A proline in a loop, flanked by valine and two glycines, marked the binding site on Activator of Hsp90 ATPase homologue 1/2-like C-terminal domain-containing protein, from an unclassified Imperialibacter. Nearby strands offered hydrophobic side chains bordered by lysines.

Target sequence: METRDLHHKVILKTGPNQAYEAILDPKKHSDFTDSPAENDGKVGGEHSAFDGYCFGENVELSYGKRIVQTWQADEDGWPEDHFSRVIYEFTAVPGGTLLTFKQLGVPEEVADSIDQGWIDYYWEPLKAYFED

Starting 93-residue minibinder: STVSLDEAKKYIDDNVKDESKALAKAMAEEMVKKEVPAATIEGVLKVVAGKGVTLLGFAVTDEFVAIHVIQNGKNKIYVRFPQEDGSYEKLVQ

A model of the two together, with the target as the first chain:
């Protein structure tokens, strides 16, 4: 199966810890996405968002610095036995945080849709969530 | 493909508001010291020289140059990635 890697950078007007918590804390995640999210907050534990549309496992949790998860979406063209890997890195910058995002191994068939979905359903809402 | 420190300081003296000059010069010193590409130095200094812009802070790293300004009464963060091919989203506030 052909795959593609996704790369995004996002500037957030909040500190790295607050950006980290927005991704990992299911209440905060639900608030900015306006959709149900779950996360047990433990390495090897499960995460889900958009009422189970996407899900996986927490692989690495380094508070305020990095989150690594397996990740798949309930999409035609995404095999049920295939997980991509998502990496969130949080870097302090003057006035806020640089969020560096990578997603490795996205099925090519859905890669454009998944790429745009991150922008529309995560990054734009997340930027709005931290706007003054 | 570089900017001399003297050129950067002259540009700052000519174009950046008085209250931002000292911090802008410190930033230029770091960018030149870290061999930030000329295009990035010029782009960053052009933002700092913008009308009504006050420079509040900066960071110069091996991966990026970031500045925090007040522009038209609003906080704005600009980030430049000198080693990138331009494929990344960047937000200006």
């Amino acid at each position: 199966m052909e795959t593609r890697d996704l790369h995004h950078k996002v500037i957030l007007k909040t500190g790295p810890n607050q950006a980290y918590e927005a991704i990992l804390d299911p209440k905060k995640h639900s608030d900015f996405t306006d959709s149900p999210a779950e996360n047990d907050g433990k390495v090897g534990g499960e995460h889900s968002a958009f009422d189970g549309y996407c899900f996986g496992e927490n692989v690495e949790l380094s508070y305020g610095k990095r989150i690594v998860q397996t990740w798949q979406a309930d999409e035609d063209g995404w095999p049920e036995d295939h997980f991509s890997r998502v990496i969130y890195e949080f870097t302090a910058v003057p006035g806020g945080t640089l969020l560096t995002f990578k997603q490795l191994g996205v099925p090519e068939e859905v890669a454009d849709s998944i790429d745009q979905g991150w922008i529309d359903y995560y990054w734009e809402p997340l930027k709005a969530y931290f706007e003054d | 493909s570089t900017v001399s420190l003297d050129e950067a300081k002259k540009y700052i003296d000519d174009n950046v508001k008085d209250e931002s000059k000292a911090l802008a010069k410190a930033m230029a010193e770091e960018m030149v010291k870290k061999e930030v590409p000329a295009a990035t130095i010029e782009g960053v200094l052009k933002v700092v020289a913008g009308k009504g812009v006050t420079l509040l802070g900066f960071a110069v790293t091996d991966e990026f140059v970031a500045i925090h300004v007040i522009q038209n009464g609003k906080n704005k963060i600009y980030v430049r990635f000198p080693q990138e091919d331009g494929s990344y989203e960047k937000l200006v506030q």

All structures and outcomes here were computed from models of the interface, not measured.

Initially, the binder's Ala59, Phe64, Ala66 and His68 lay along the target's Val93–Pro94–Gly95 loop. From the binder's third strand, Ile77 and Val79 covered target Ile11, while Phe81 met target Lys9 and Leu98. Each variant was made from, and compared with, the running best binder, at first the starting design.

Changing glycine 57 to tryptophan and glutamate 84 to valine made predicted binding much weaker. In the binder's first strand, Gly57 had grazed target Pro94, while loop residue Glu84 had formed a salt bridge with target Lys9. No reliable pose emerged; added bulk, lost charge or both may have been responsible.

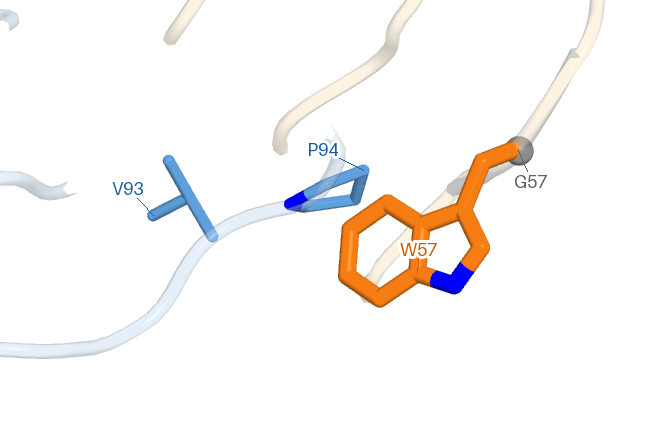
Glycine 57 to tryptophan, overlaid on the earlier pose, with the old residue gray, the new orange, and target Val93 and Pro94 blue. Each close-up shows one of several predicted models, with close polar atoms joined by dashes; the discussion ignores those that don't recur across predictions.

Isoleucine 77 to tyrosine, together with tyrosine 88 to aspartate, also greatly reduced predicted binding. Binder Ile77 had rested against target Ile11 and Gly95, whereas Tyr88, in the fourth strand, only brushed target His7. The variant could not be placed with confidence. An aromatic ring may have been too large at 77, though neither substitution was tested alone.

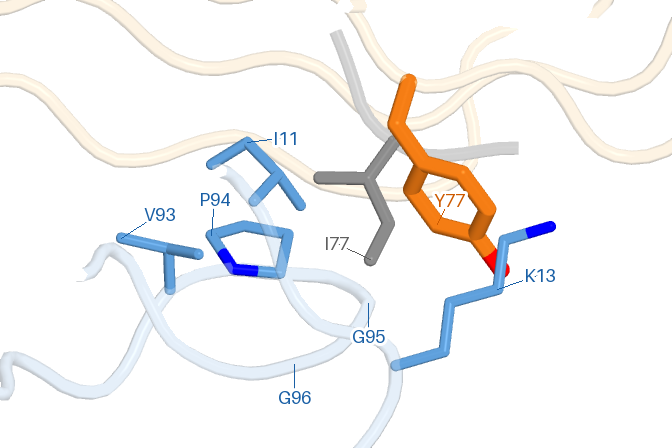
Isoleucine 77 to tyrosine, with target Ile11, Lys13 and Gly95.

With alanine 59 to isoleucine, predicted binding was weaker. Both side chains reached target Pro94 from the first strand, so the extra carbons found no new partner, and binder Glu84 lost its salt bridge to target Lys9. The branched side chain may have nudged the sheet out of position.

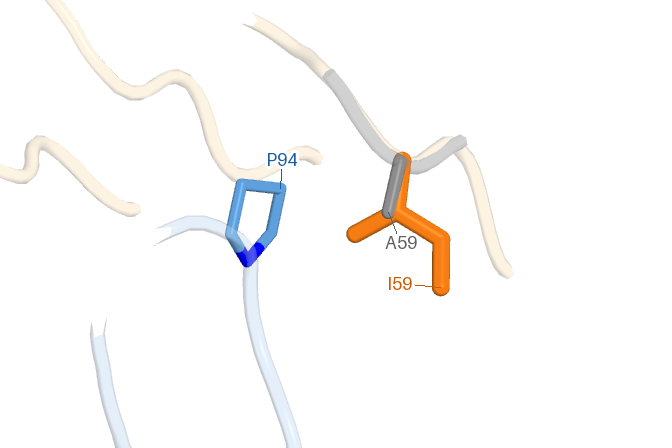
Alanine 59 to isoleucine, beside target Pro94.

Pairing phenylalanine 81 to leucine with tyrosine 88 to isoleucine reduced predicted binding. Binder Leu81 kept contact with target Lys9 but no longer reached Leu98, suggesting that the ring had spanned the two better. Position 88 lost its faint contact and the Glu84 salt bridge also disappeared, leaving several possible causes.

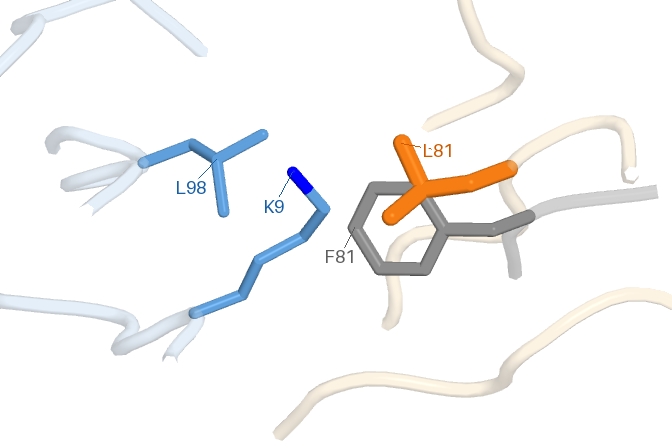
Phenylalanine 81 to leucine, with target Lys9 and Leu98.

A variant combining isoleucine 41 to leucine and isoleucine 77 to threonine had far weaker predicted binding. Position 41, in the binder's third helix, stayed off the interface. Binder Thr77 still touched target Ile11 and hydrogen-bonded to the Pro94 backbone, but lost Gly95; the binder's Glu84 salt bridge went too. Plausibly, a hydrogen bond could not replace isoleucine's hydrophobic coverage.

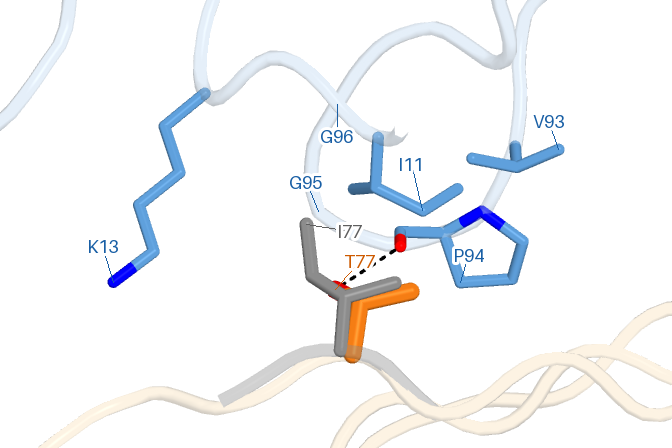
Isoleucine 77 to threonine, with target Ile11, Pro94 and Gly95.

Changing the binder's lysine 9 to tyrosine and methionine 27 to leucine improved predicted binding, and both were carried forward in the new running best. These positions, in the first and second helices, made no consistent target contact before or after. Binder Gln93 gained contact with target Lys127, while the Glu84 salt bridge was lost, suggesting it was dispensable. The benefit was presumably indirect and could not be assigned to either substitution.

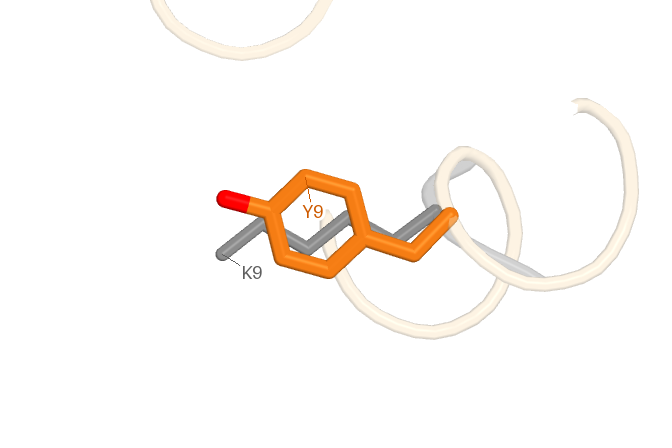
Binder lysine 9 to tyrosine, with no target residue close enough to draw.

Isoleucine 77 to leucine, on its own, sharply reduced predicted binding. Where the binder's isoleucine had fitted against target Ile11 and Gly95, its isomer gave no dependable pose. Since size and hydrophobicity hardly changed, the position appeared to need isoleucine's particular shape, whose branching near the backbone also suits strands.

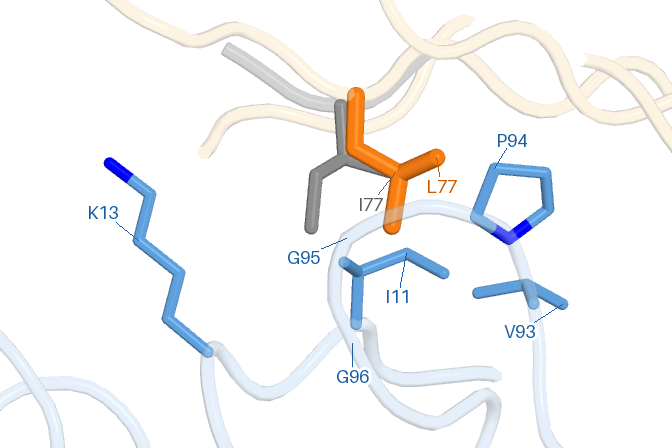
Isoleucine 77 to leucine, with target Ile11, Lys13 and Gly95.

Predicted binding became much weaker with glutamate 19 to aspartate. Neither residue, in the binder's second helix, engaged the target, yet binder Gln93 lost its packing against target Ile11 and Lys13 and its hydrogen bond to Glu131. The contacts did not explain how a shorter side chain had this effect.

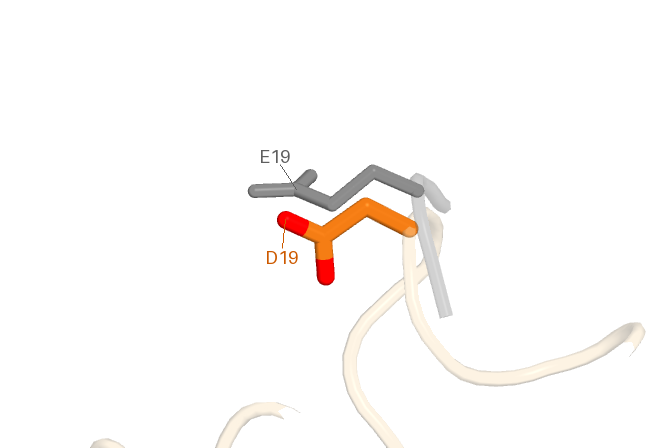
Glutamate 19 to aspartate, with no target residue in drawing range.

Alanine 59 to glycine plus glutamine 93 to methionine weakened predicted binding. Without its methyl group, binder position 59 scarcely reached target Pro94. Met93, ending the fourth strand, preserved packing against target Ile11, Lys13 and Lys127 but lacked the amide that had bonded to Glu131. Binder Phe64 and Ala66 also lost target Leu98 and Val93, respectively. Either substitution could have contributed.

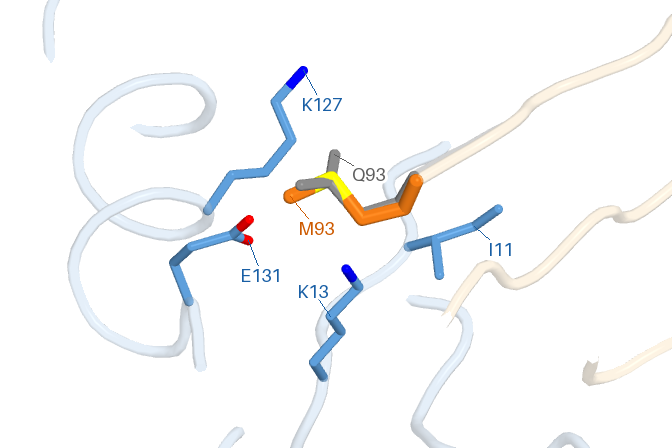
Glutamine 93 to methionine, with target Ile11, Lys13, Lys127 and Glu131.

After leucine 91 to phenylalanine, predicted binding was reduced. This fourth-strand position still lay against target Lys9 and Ile11, but binder Gln93 lost target Lys13 and the hydrogen bond to Glu131. The larger ring may have displaced the end of the strand.

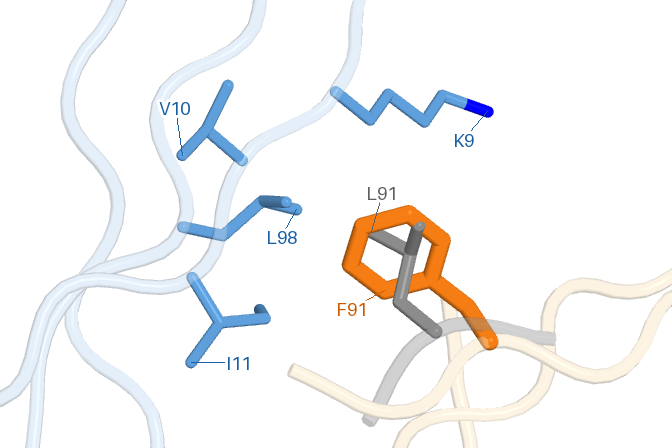
Leucine 91 to phenylalanine, with target Lys9, Ile11 and Leu98.

Arginine 80 to phenylalanine gave stronger predicted binding and was kept in the running best. Neither side chain made lasting contact with the target, so the contacts offered no explanation. Because strand side chains alternate faces, position 80 probably pointed away from the interface used by binder Val79 and Phe81, and a ring there might have supported the binder's own fold.

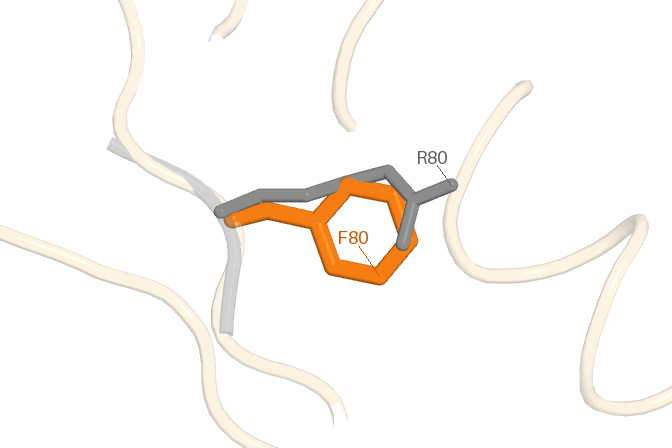
Arginine 80 to phenylalanine, with no target residue near enough to show.

Predicted binding fell when phenylalanine 64 to methionine accompanied phenylalanine 81 to glutamate. In its binder loop, Met64 retained target Val93 and Leu98 but lost Thr91. Binder Glu81 gained a salt bridge to target Lys9 while giving up Leu98. The charge pair apparently did not make up for removing two broad aromatic surfaces.

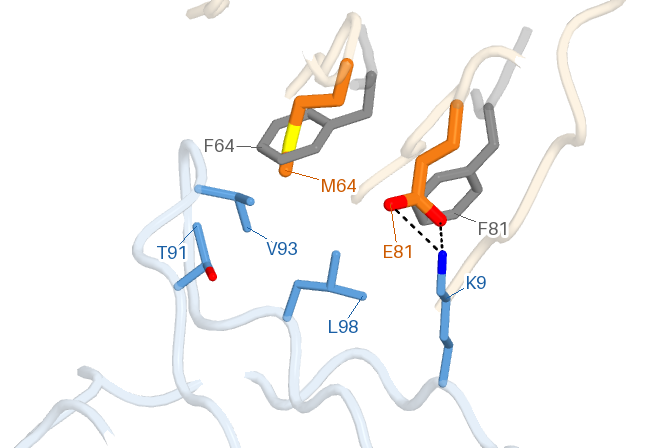
Phenylalanine 64 to methionine and phenylalanine 81 to glutamate, with target Lys9, Thr91, Val93 and Leu98.

Leucine 91 to proline led to weaker predicted binding. Binder position 91 let go of target Lys9 and Ile11, which binder Val92 took over. Gln93 gained a backbone hydrogen bond to target Lys127 but lost Ile11 and Lys13. Proline fits poorly in strands and probably rearranged the binder's tail.

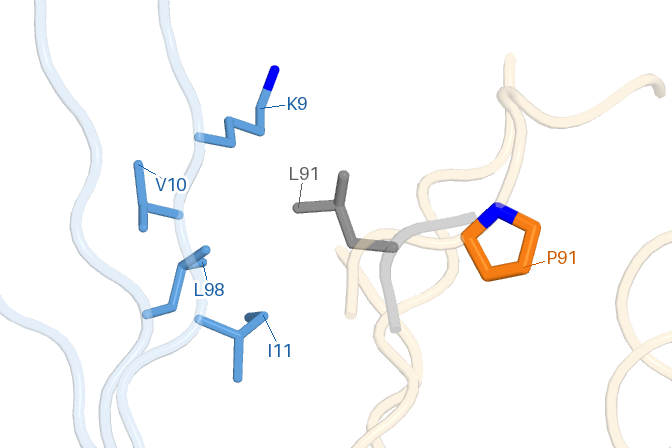
Leucine 91 to proline, with target Lys9, Ile11 and Leu98.

Combining phenylalanine 64 to methionine with valine 92 to proline reduced predicted binding. Binder Met64 held only target Val93, losing Thr91 and Leu98. Position 92 still just skimmed target Ile11, but neighbouring Gln93 stopped packing against target Ile11, Lys13 and Lys127. Both the missing ring and a constrained backbone were plausible causes.

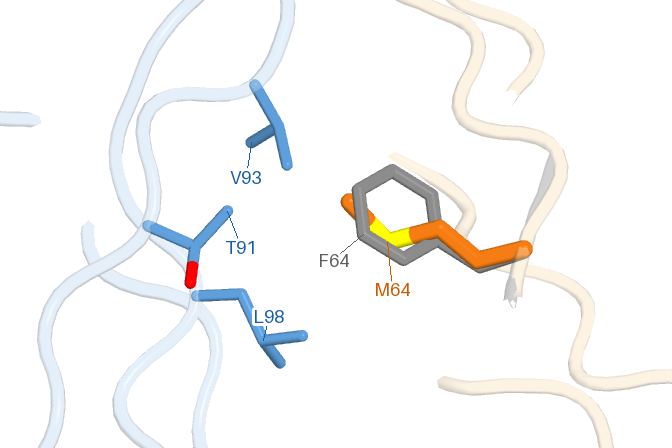
Phenylalanine 64 to methionine, with target Thr91, Val93 and Leu98.

Asparagine 75 to threonine with leucine 91 to isoleucine left predicted binding essentially unchanged, and neither was retained. In the third strand, position 75 kept its backbone hydrogen bond to target Lys13, an interaction that need not depend on the side chain. Binder Ile91 still covered target Lys9 and Ile11, although Ala66 lost contact with target Pro94.

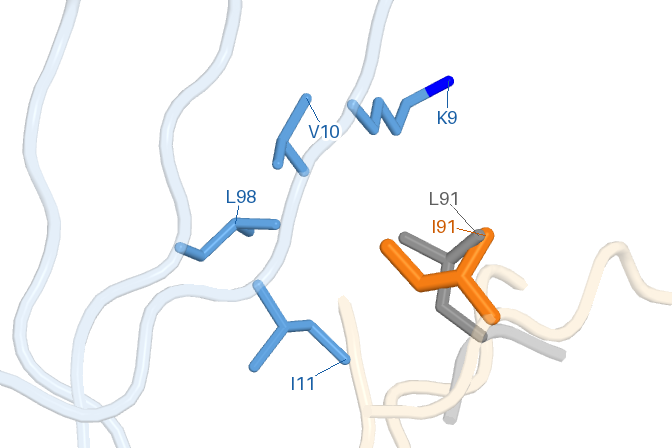
Leucine 91 to isoleucine, with target Lys9, Ile11 and Leu98.

With glycine 57 to aspartate and phenylalanine 81 to valine, predicted binding was far weaker. The binder adopted a different pose, in which Asp57 lacked glycine's light contact with target Pro94 and Val81 touched target Lys9, Ile11 and Leu98. That extra partner probably reflected the shifted pose more than a closer fit, and neither substitution could be singled out.

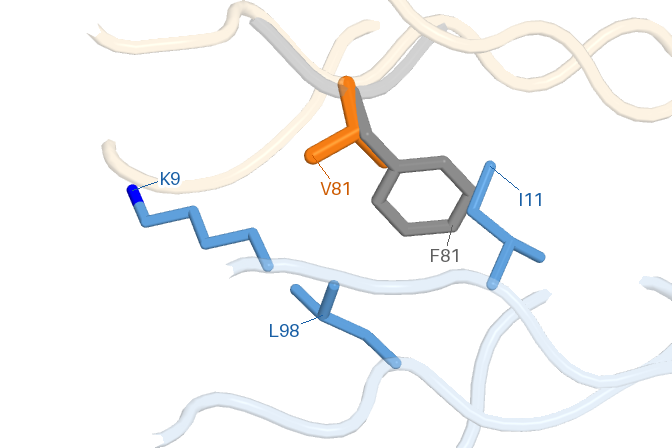
Phenylalanine 81 to valine, with the old binder overlaid on the new pose beside target Lys9, Ile11 and Leu98.

Alanine 66 to methionine alongside glutamate 89 to tryptophan greatly weakened predicted binding. From the second strand, binder Ala66 had nestled against target Val93 and Pro94, while fourth-strand Glu89 had only grazed target Lys9. No trustworthy pose remained. Crowding at the target loop was one possibility, but both substitutions added bulk.

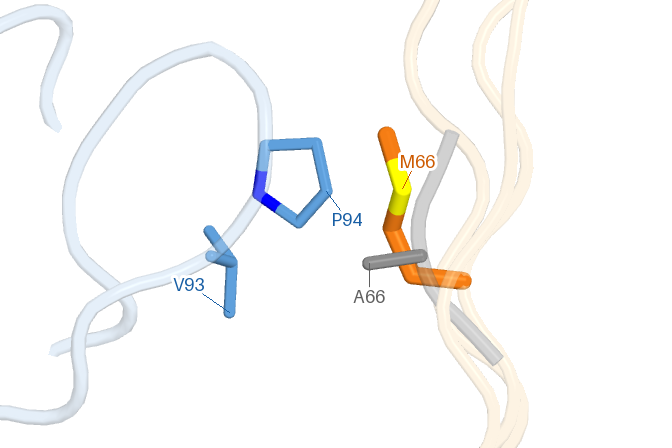
Alanine 66 to methionine, with target Val93 and Pro94.

Predicted binding was about the same with leucine 91 to valine, so the running best stood. The shorter binder side chain kept target Ile11 but lost Lys9, suggesting that this position's contact with the lysine mattered little.

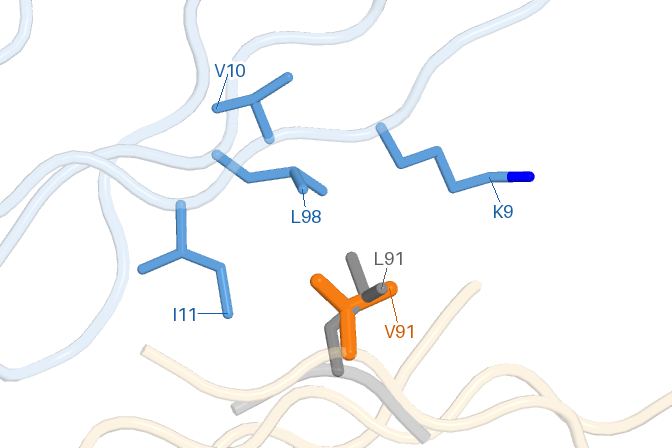
Leucine 91 to valine, with target Lys9, Ile11 and Leu98.

The overall best design carried lysine 9 to tyrosine, methionine 27 to leucine and arginine 80 to phenylalanine. Its interface was modelled with confidence, and its predicted binding was far stronger than the starting design's.

Final sequence: STVSLDEAYKYIDDNVKDESKALAKALAEEMVKKEVPAATIEGVLKVVAGKGVTLLGFAVTDEFVAIHVIQNGKNKIYVFFPQEDGSYEKLVQ

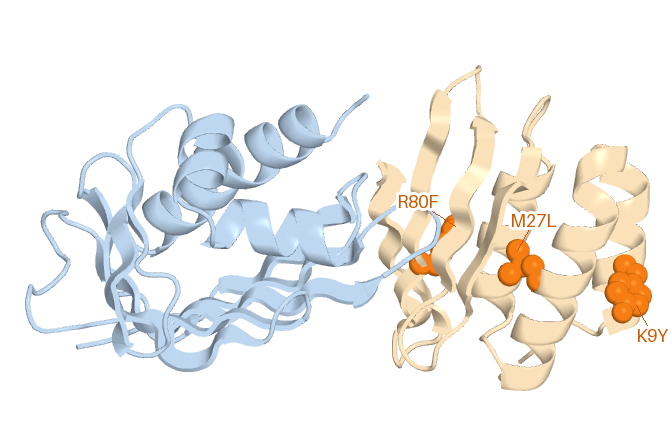
The final complex, with the target pale blue, the binder pale orange and the substituted side chains as orange spheres.

Overall, the predictions favored a closely fitted, largely hydrophobic binder sheet, with gains coming from substitutions outside the interface. The target's Val93–Pro94–Gly95 loop was best matched by small alanines at binder positions 59 and 66, alongside His68. Target Ile11 called for isoleucine specifically at 77, accompanied by Val79 and an aliphatic leucine, isoleucine or valine at 91. Phenylalanines at 64 and 81 appeared preferable around target Leu98. Polar contacts came from binder position 75, where asparagine or threonine kept the backbone bond to target Lys13, and from Gln93, which bonded to target Glu131. The predictions disfavored added bulk against the target loop, a ring at 91 and proline in the binder's last strand, as well as aspartate at 19 and, less certainly, replacing binder Gly57.